# A two-helix interface on the Fulvivirga ester cyclase

A tryptophan on a β-strand is the most distinctive residue of this site, a broad aromatic surface with polar and charged neighbors. The target is an ester cyclase from Fulvivirga, and the binder is a 91-residue minibinder.

Target sequence: MTYNRLEANKELVIRFNREFLEQGDFSMLDQVIDPDFINRTPFHGSCNAESLVMFNRWLHESFNNIRIEMKEIVSEDDLVASRKLVKGTHSGNIPGHQAGEEACFQVMDFIRIHKGKCLEYWSVDDFKYELQYS

Starting design: MSKEEKKIRKLARSVVRDLVEIGAKVKSPKIRKIIADELEILAELLDEETKEKIKELIKLLLKGDPESKKKFIKKKKALDKYLDKVDKKEQ

In silico complex, binder last:
Amino acid sequence: MTYNRLEANKELVIRFNREFLEQGDFSMLDQVIDPDFINRTPFHGSCNAESLVMFNRWLHESFNNIRIEMKEIVSEDDLVASRKLVKGTHSGNIPGHQAGEEACFQVMDFIRIHKGKCLEYWSVDDFKYELQYS
Amino acid sequence: MSKEEKKIRKLARSVVRDLVEIGAKVKSPKIRKIIADELEILAELLDEETKEKIKELIKLLLKGDPESKKKFIKKKKALDKYLDKVDKKEQ
Repeated sequence: MTYNRLEANKELVIRFNREFLEQGDFSMLDQVIDPDFINRTPFHGSCNAESLVMFNRWLHESFNNIRIEMKEIVSEDDLVASRKLVKGTHSGNIPGHQAGEEACFQVMDFIRIHKGKCLEYWSVDDFKYELQYS
Repeated sequence: MSKEEKKIRKLARSVVRDLVEIGAKVKSPKIRKIIADELEILAELLDEETKEKIKELIKLLLKGDPESKKKFIKKKKALDKYLDKVDKKEQ
């Protein structure tokens, strides 16, 4: 029976979203990311864990009051799939958007878990930088 | 097509391959729906022929019955072969 493993995998992803992405806590990353981690949707040319650091730095520089609403999270075998809304207010760093303007975009992630840590990562969103900065 | 557009399309094709491979193996209808929504987004970045092939796969993925799964696997293989040609041509 793999029920406890499936729930643990979902909890890892929830923790990643709340602590790393929403709260901007970079110190927990090595607890949730496998040493052999690969980002299959690179950010600024990076496909290792540094891609997550660069994305999260960009996220918190571009938006204030980041709030992540987890709409759906499902695990099967070693895979966790999620659908979430990323909400915040523009800081003014993105052309075409004024400081204080509300933002809300949908992000869908697939994360493969290996021995309790994230090993493979795919992230597709409906905002701006989907695949444009790879 | 610009050099930047070629890079975006190449990456999108790579992600499509990965998601379709995952879709061929997962059982959960909820996961299949999430894959389908991601594929819809990615398909809009690609050429019309690739987009139409992806849309056909999405329909089969969402149905999920045994017959649709068999068709999905066949069309996944055909898409892979087609994308191999596209990737080679755009090198």

The tryptophan is Trp122 of the target. Around it lie the target's Phe110, Met108 and Val124, with acidic Glu72 and Glu76 on neighboring strands and a partly acidic loop at Asp125 and Asp126. The binder covers this surface with its first two helices and the loop between them. In the starting design, binder Asp18 hydrogen-bonded to Trp122, while Leu19, Ile31, Ile34 and Ile35 packed on Phe110.

Both the structures and the verdicts below are a prediction model's reading of the interface; nothing here was measured at the bench.

## 1. Leu11Ser + Asp18Glu + Asp37Ser

The first design changed three binder residues. On helix 1, Leu11 packed on the target's Pro42 and Leu131, and Asp18 hydrogen-bonded to and packed on Trp122. On helix 2, Asp37 formed a salt bridge with Arg83 and packed on Met108.

With Leu11Ser + Asp18Glu + Asp37Ser, predicted binding came out about equal to the starting design, which remained the best design so far. Ser11 lost steady contact, Glu18 kept both interactions with Trp122, and Ser37 kept only the Met108 packing. Glu18 probably substituted well because it preserves the acidic group.

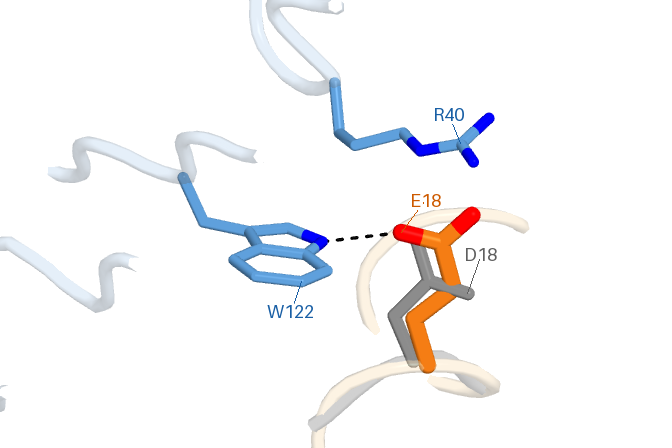
Close-up of Asp18Glu, with the old side chain gray, the new one orange and the target's Arg40 and Trp122 blue. Only one of the repeated predictions is pictured each time, with dashes for its possible hydrogen bonds; the text counts only contacts that most of the models share.

## 2. Ile8Tyr

Ile8 sits near the start of helix 1, where it packed on the target's Gln132. The mutation replaced a branched aliphatic side chain with a larger aromatic one carrying a hydroxyl.

The predicted effect of Ile8Tyr on binding, judged against the best design so far, was a large improvement, and the mutation was carried forward. Yet the modelled contacts do not explain it: Tyr8 made no steady contact with the target, and Leu19 lost its packing on Phe110.

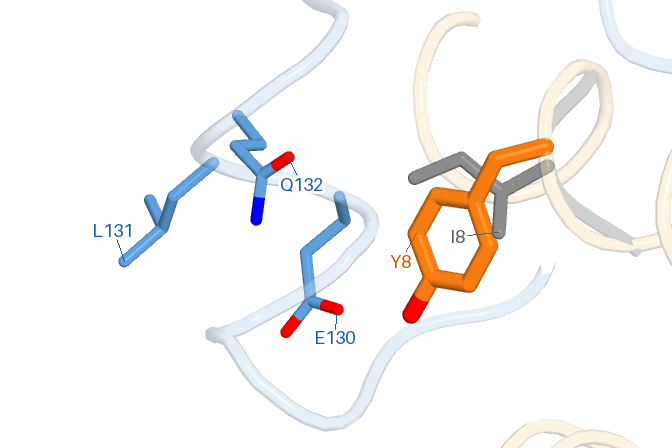
Close-up of Ile8Tyr with the target's Glu130, Leu131 and Gln132.

## 3. Val15Gln + Lys27Arg + Pro66Glu

Val15, on helix 1, packed on the target's Thr41. Lys27, in the loop between helices 1 and 2, made a hydrogen bond to Glu76 through its backbone. Pro66, on helix 4, had no steady target contact.

Summary for Val15Gln + Lys27Arg + Pro66Glu: a plain improvement in predicted binding, and all three mutations were kept. Gln15 hydrogen-bonded to Thr41 and to the backbone of Ser123. Arg27 kept the backbone hydrogen bond and added packing on Glu76 and salt bridges with Glu76 and Asp77. Glu66 still touched nothing. The new polar and charged pairings may have helped, but the three changes were not separated.

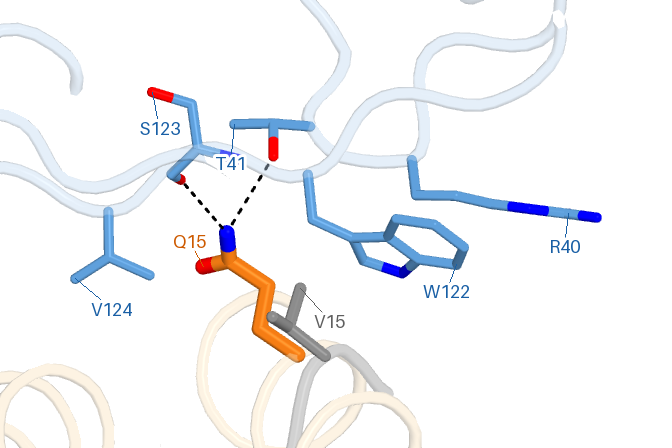
Close-up of Val15Gln with the target's Arg40, Thr41, Trp122, Ser123 and Val124.

## 4. Val26Thr + Glu38Ser

Val26, in the same loop, only grazed the target's Glu76 and Leu79. Glu38, on helix 2, packed on Met108, Phe110 and Val124, placing an acid among largely nonpolar side chains.

Val26Thr + Glu38Ser and predicted binding to the target: the direction was plainly upward, and both mutations joined the best design so far. Thr26 hydrogen-bonded to Glu76, while Ser38 kept all three packing contacts. Elsewhere, Lys30 gained a salt bridge with Glu72, and Asp37 lost its salt bridge with Arg83. A plausible reason is that Thr26 offers Glu76 a polar partner and Ser38 removes a charge from a greasy patch, though the pair was tested only together.

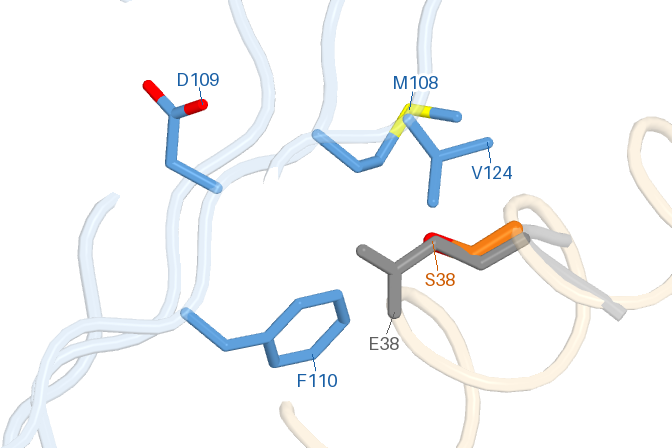
Close-up of Glu38Ser with the target's Met108, Asp109, Phe110 and Val124.

## 5. Leu11Val

In the best design so far, Leu11 on helix 1 packed on the target's Pro42. This mutation kept the side chain nonpolar but made it smaller.

The Leu11Val variant was predicted to bind the target about as well as the best design so far, so Leu11 stayed. Val11 still packed on Pro42. The likely reason is that either aliphatic side chain can cover the proline.

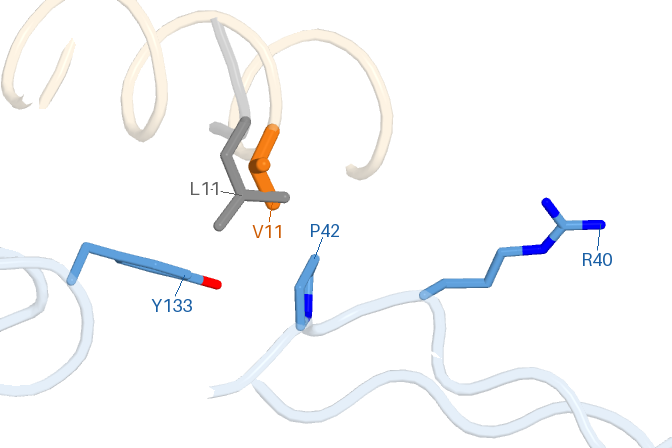
Close-up of Leu11Val with the target's Arg40, Pro42 and Tyr133.

## 6. Tyr8Met

By now Tyr8 packed on the target's Glu130 and Leu131. Methionine gave up the aromatic ring and the hydroxyl for a flexible, nonpolar chain.

It would seem that Tyr8Met left predicted affinity for the target where it was, and Tyr8 was retained. Met8 packed on Tyr133 instead. This suggests that a long nonpolar side chain can find another surface at this edge, with no strict need for an aromatic ring.

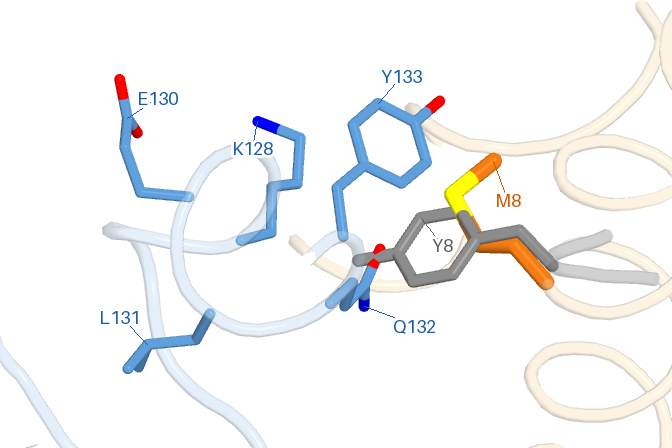
Close-up of Tyr8Met with the target's Lys128, Glu130, Leu131, Gln132 and Tyr133.

## 7. Asp37Ser + Ile41Ala

Both residues are on helix 2. Asp37 packed on the target's Met108, and Ile41 packed on Val124, Asp125 and Asp126.

With Asp37Ser + Ile41Ala, predicted binding came out about equal to the best design so far, and neither mutation was carried forward. Ser37 still packed on Met108, but Ala41 was left with only marginal contact with Val124 and Asp125. Lys30 also lost its salt bridge with Glu72. Alanine's small size accounts for the thinner contact; the contacts alone do not show why this cost nothing.

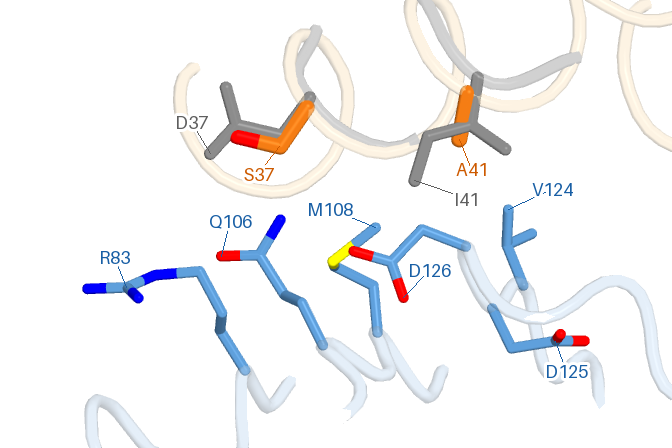
Close-up of Asp37Ser and Ile41Ala with the target's Arg83, Gln106, Met108, Val124, Asp125 and Asp126.

## 8. Arg27Leu

Arg27, in the loop, made a backbone hydrogen bond to the target's Glu76 and side-chain salt bridges with Glu76 and Asp77. Leucine cannot form the salt bridges.

The predicted effect of Arg27Leu on binding, judged against the best design so far, was neutral, and Arg27 stayed. Leu27 retained the backbone hydrogen bond. That surviving bond may explain part of the tolerance, since it does not depend on the side chain's charge.

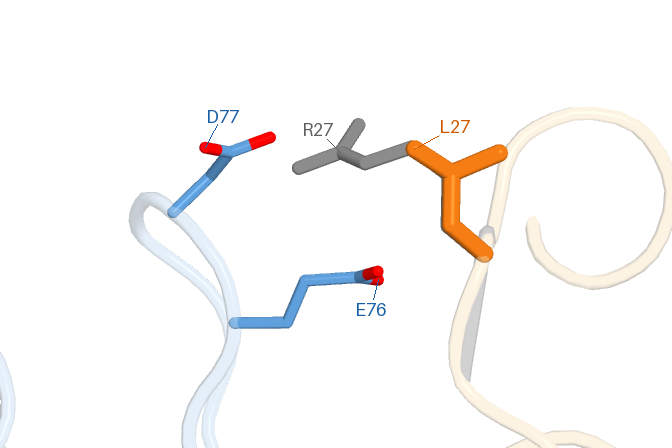
Close-up of Arg27Leu with the target's Glu76 and Asp77.

## 9. Ile35Leu

Ile35, on helix 2, packed on the target's Phe110. Leucine is equally nonpolar and has the same number of carbons, but branches differently.

Summary for Ile35Leu: a neutral change in predicted binding, with Ile35 kept. Leu35 still packed on Phe110. Leu19 gained packing on Trp122, while Tyr8 lost its contacts with Glu130 and Leu131, and Lys30 its salt bridge with Glu72. The matched size and polarity of the two side chains probably made the swap easy to absorb.

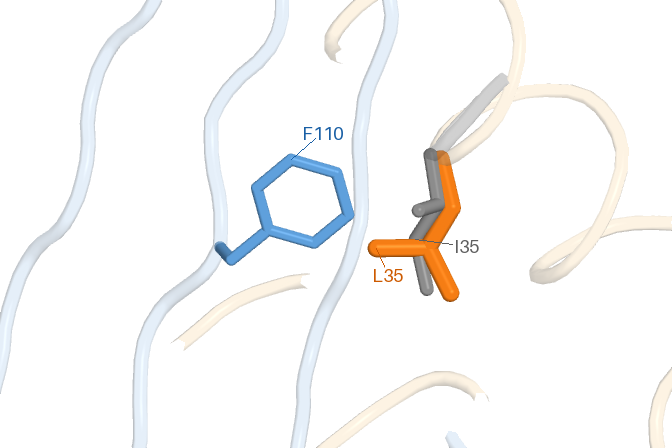
Close-up of Ile35Leu with the target's Phe110.

## 10. Ile41Arg

Ile41, on helix 2, packed on the target's Val124, Asp125 and Asp126. Arginine placed a positive charge beside the two aspartates.

Ile41Arg and predicted binding to the target: no direction either way, so Ile41 remained. Arg41 kept the packing and added hydrogen bonds to the backbone of Asp125 and Asp126. Gln15 gained a hydrogen bond to Tyr129, but Tyr8 lost its contacts with Glu130 and Leu131. Those losses may have offset the added polar contacts.

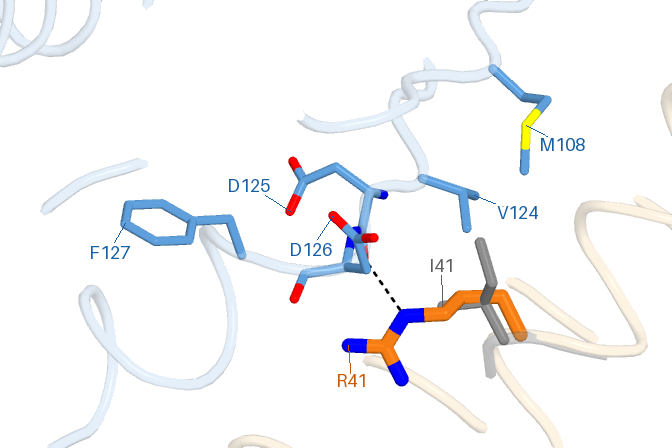
Close-up of Ile41Arg with the target's Met108, Val124, Asp125, Asp126 and Phe127.

## 11. Asp18Ser + Arg27Lys + Asp37Asn

Asp18 hydrogen-bonded to and packed on the target's Trp122. Arg27 held its backbone hydrogen bond to Glu76 and its salt bridges with Glu76 and Asp77, and Asp37 packed on Met108.

The Asp18Ser + Arg27Lys + Asp37Asn variant was predicted to bind about as well as the best design so far, which was left unchanged. Ser18 preserved both interactions with Trp122, Lys27 kept only the backbone bond, and Asn37 still packed on Met108. Ser18 suggests that a small polar group can serve the tryptophan without a negative charge.

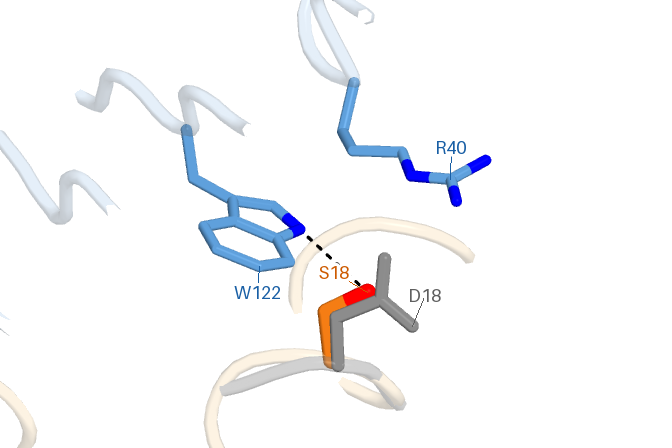
Close-up of Asp18Ser with the target's Arg40 and Trp122.

## 12. Leu45Asp

Leu45, farther along helix 2, packed on the target's Lys128. Aspartate exchanged that nonpolar contact for a possible charge pairing.

It would seem that Leu45Asp left predicted affinity for the target where it was, and Leu45 stayed in place. Asp45 did form a salt bridge with Lys128, while Asp37 lost its packing on Met108. One contact may simply have replaced another, as lysine has both a nonpolar chain and a positive charge.

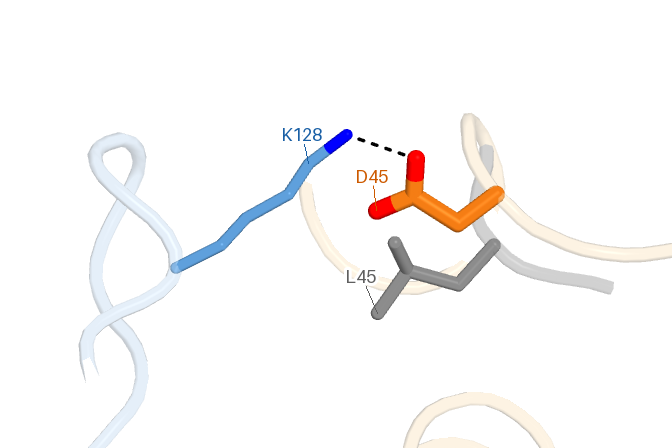
Close-up of Leu45Asp with the target's Lys128.

## 13. Asp18Tyr + Thr26His + Lys30His

Asp18 hydrogen-bonded to and packed on the target's Trp122. Thr26 hydrogen-bonded to Glu76, and Lys30, on helix 2, paired with Glu72 and packed on Val74.

With Asp18Tyr + Thr26His + Lys30His, predicted binding came out plainly weaker than for the best design so far, and all three mutations were dropped. Tyr18 packed on Phe110 and Trp122 but lost the hydrogen bond. His26 barely met Glu76, and His30 kept only the Val74 packing. Arg27 also lost its backbone bond to Glu76, although Ser28 gained a hydrogen bond there. Lost polar and charged pairings are a reasonable suspect, but no single mutation can be blamed.

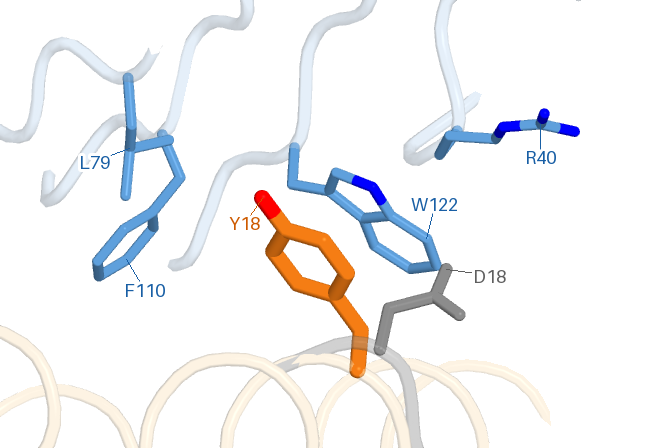
Close-up of Asp18Tyr with the target's Arg40, Leu79, Phe110 and Trp122.

## 14. Leu11Glu + Leu19Met + Ile41Leu

Leu11 packed on the target's Pro42, Leu19 on Phe110, and Ile41 on Val124, Asp125 and Asp126.

The predicted effect of Leu11Glu + Leu19Met + Ile41Leu on binding, judged against the best design so far, was neutral, and none was adopted. Glu11 hydrogen-bonded to Tyr133. Met19 reached Trp122 and Val124 as well as Phe110, and Leu41 added Met108. Gln15 lost its hydrogen bond to Thr41, which may have counted against the extra packing.

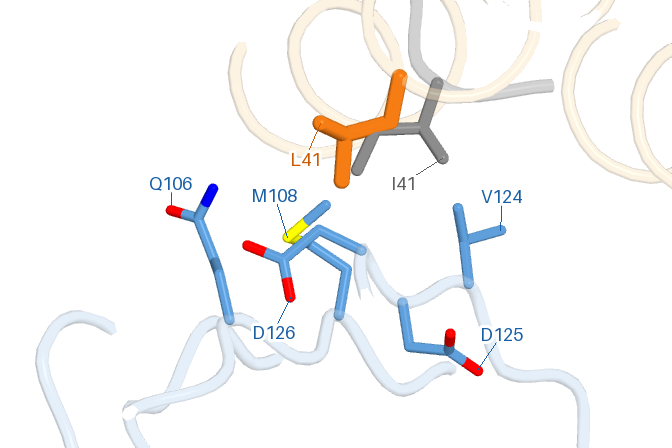
Close-up of Ile41Leu with the target's Gln106, Met108, Val124, Asp125 and Asp126.

## 15. Ile41Tyr

Ile41 again started from packing on the target's Val124, Asp125 and Asp126. Tyrosine brought an aromatic ring and a hydroxyl.

Summary for Ile41Tyr: a neutral change in predicted binding, leaving Ile41 in the best design so far. Tyr41 kept the old contacts, packed on Met108, and hydrogen-bonded to Gln106 and Asp126. Its size and polarity fit these additions, but the contacts do not explain why they brought no gain.

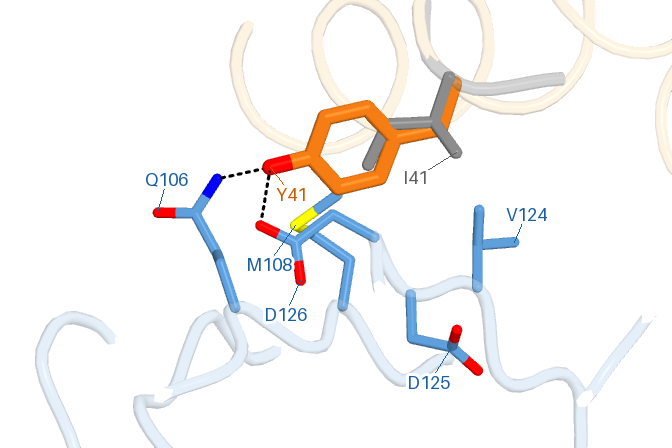
Close-up of Ile41Tyr with the target's Gln106, Met108, Val124, Asp125 and Asp126.

## 16. Glu21Gly + Leu57Val

Glu21, on helix 1, and Leu57, on helix 3, had no steady contact with the target.

Glu21Gly + Leu57Val and predicted binding to the target: no direction either way, and the original residues stayed. Gly21 and Val57 made no steady contact either, so the likely reason is that neither position takes a direct part in the interface.

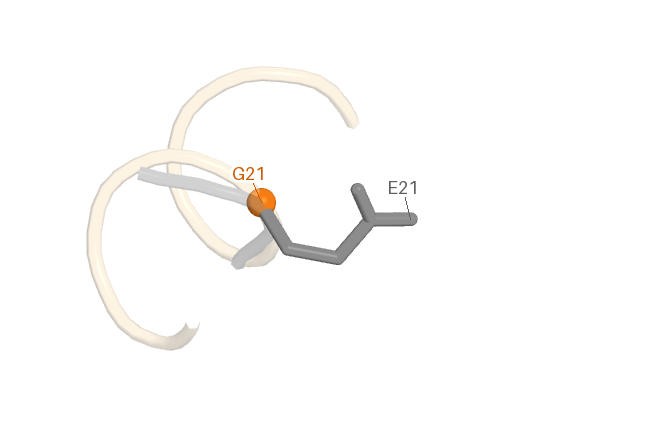
Close-up of Glu21Gly, with no target residue close enough to be drawn.

## 17. Tyr8Phe + Ile41Trp

Tyr8 packed on the target's Glu130 and Leu131, and Ile41 on Val124, Asp125 and Asp126. The pair removed a hydroxyl at one end of the interface and added a large aromatic ring at the other.

The Tyr8Phe + Ile41Trp variant was predicted to bind about as well as the best design so far, and neither mutation was kept. Phe8 had no steady contact, whereas Trp41 added Gln106 and Met108. Asp37 regained its salt bridge with Arg83, but Lys30 lost its own with Glu72. Gains and losses may have balanced.

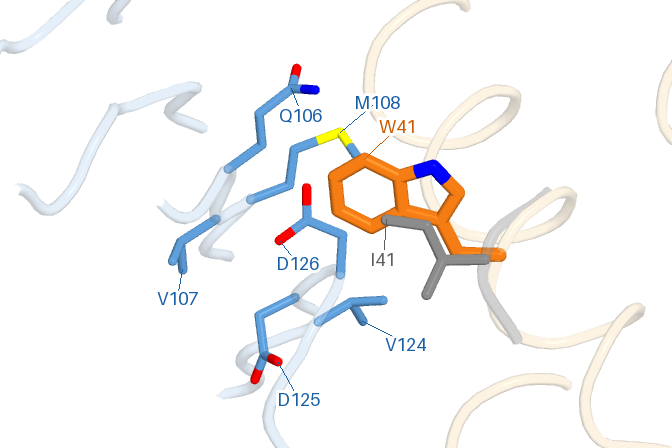
Close-up of Ile41Trp with the target's Gln106, Val107, Met108, Val124, Asp125 and Asp126.

## The design that finished best

The overall best was the design reached with Val26Thr + Glu38Ser. It carries Ile8Tyr, Val15Gln, Val26Thr, Lys27Arg, Glu38Ser and Pro66Glu, and its predicted binding is far stronger than that of the starting design.

Final design: MSKEEKKYRKLARSQVRDLVEIGAKTRSPKIRKIIADSLEILAELLDEETKEKIKELIKLLLKGDEESKKKFIKKKKALDKYLDKVDKKEQ

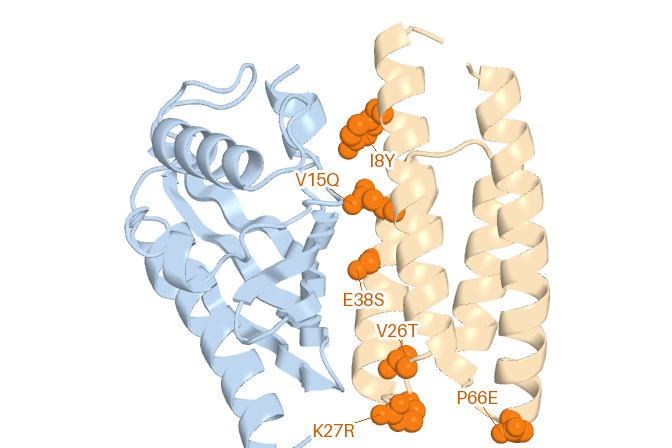
The whole final complex, with the target pale blue, the binder pale orange and the side chains that differ from the start shown as orange spheres.

## What this target wants from a binder

The predictions favor a nonpolar core on helix 2, with Ile31, Ile34 and Ile35 covering the target's Val74, Ala81, Met108 and Phe110. Leucine also served at position 35. Beside this core, position 38 suits a small polar serine better than glutamate, as far as a paired change can show.

On helix 1, position 8 gave the clearest single gain when isoleucine became tyrosine. Methionine did as well as tyrosine, so the benefit does not seem to require aromaticity, and its cause remains open. Gln15 is favored for its hydrogen bonds to Thr41 and Ser123, though it arrived with other changes. Position 18 wants a polar side chain for Trp122: aspartate, glutamate and serine all kept the hydrogen bond, and tyrosine, which lost it, appeared only in the weaker trio.

In the loop, Thr26 is a sensible partner for Glu76. A positive charge at position 27 matches the local acids but is not essential, since leucine was tolerated. Lys30 can pair with Glu72, yet several designs lost that salt bridge without a predicted penalty.

Positions 11, 37, 41 and 45 accepted varied chemistry, so extra contacts there should not be counted as extra affinity. The main thing to avoid is giving up several polar pairings at once around Trp122, Glu76 and Glu72, as the one weaker design did, even though the predictions cannot say which loss mattered most.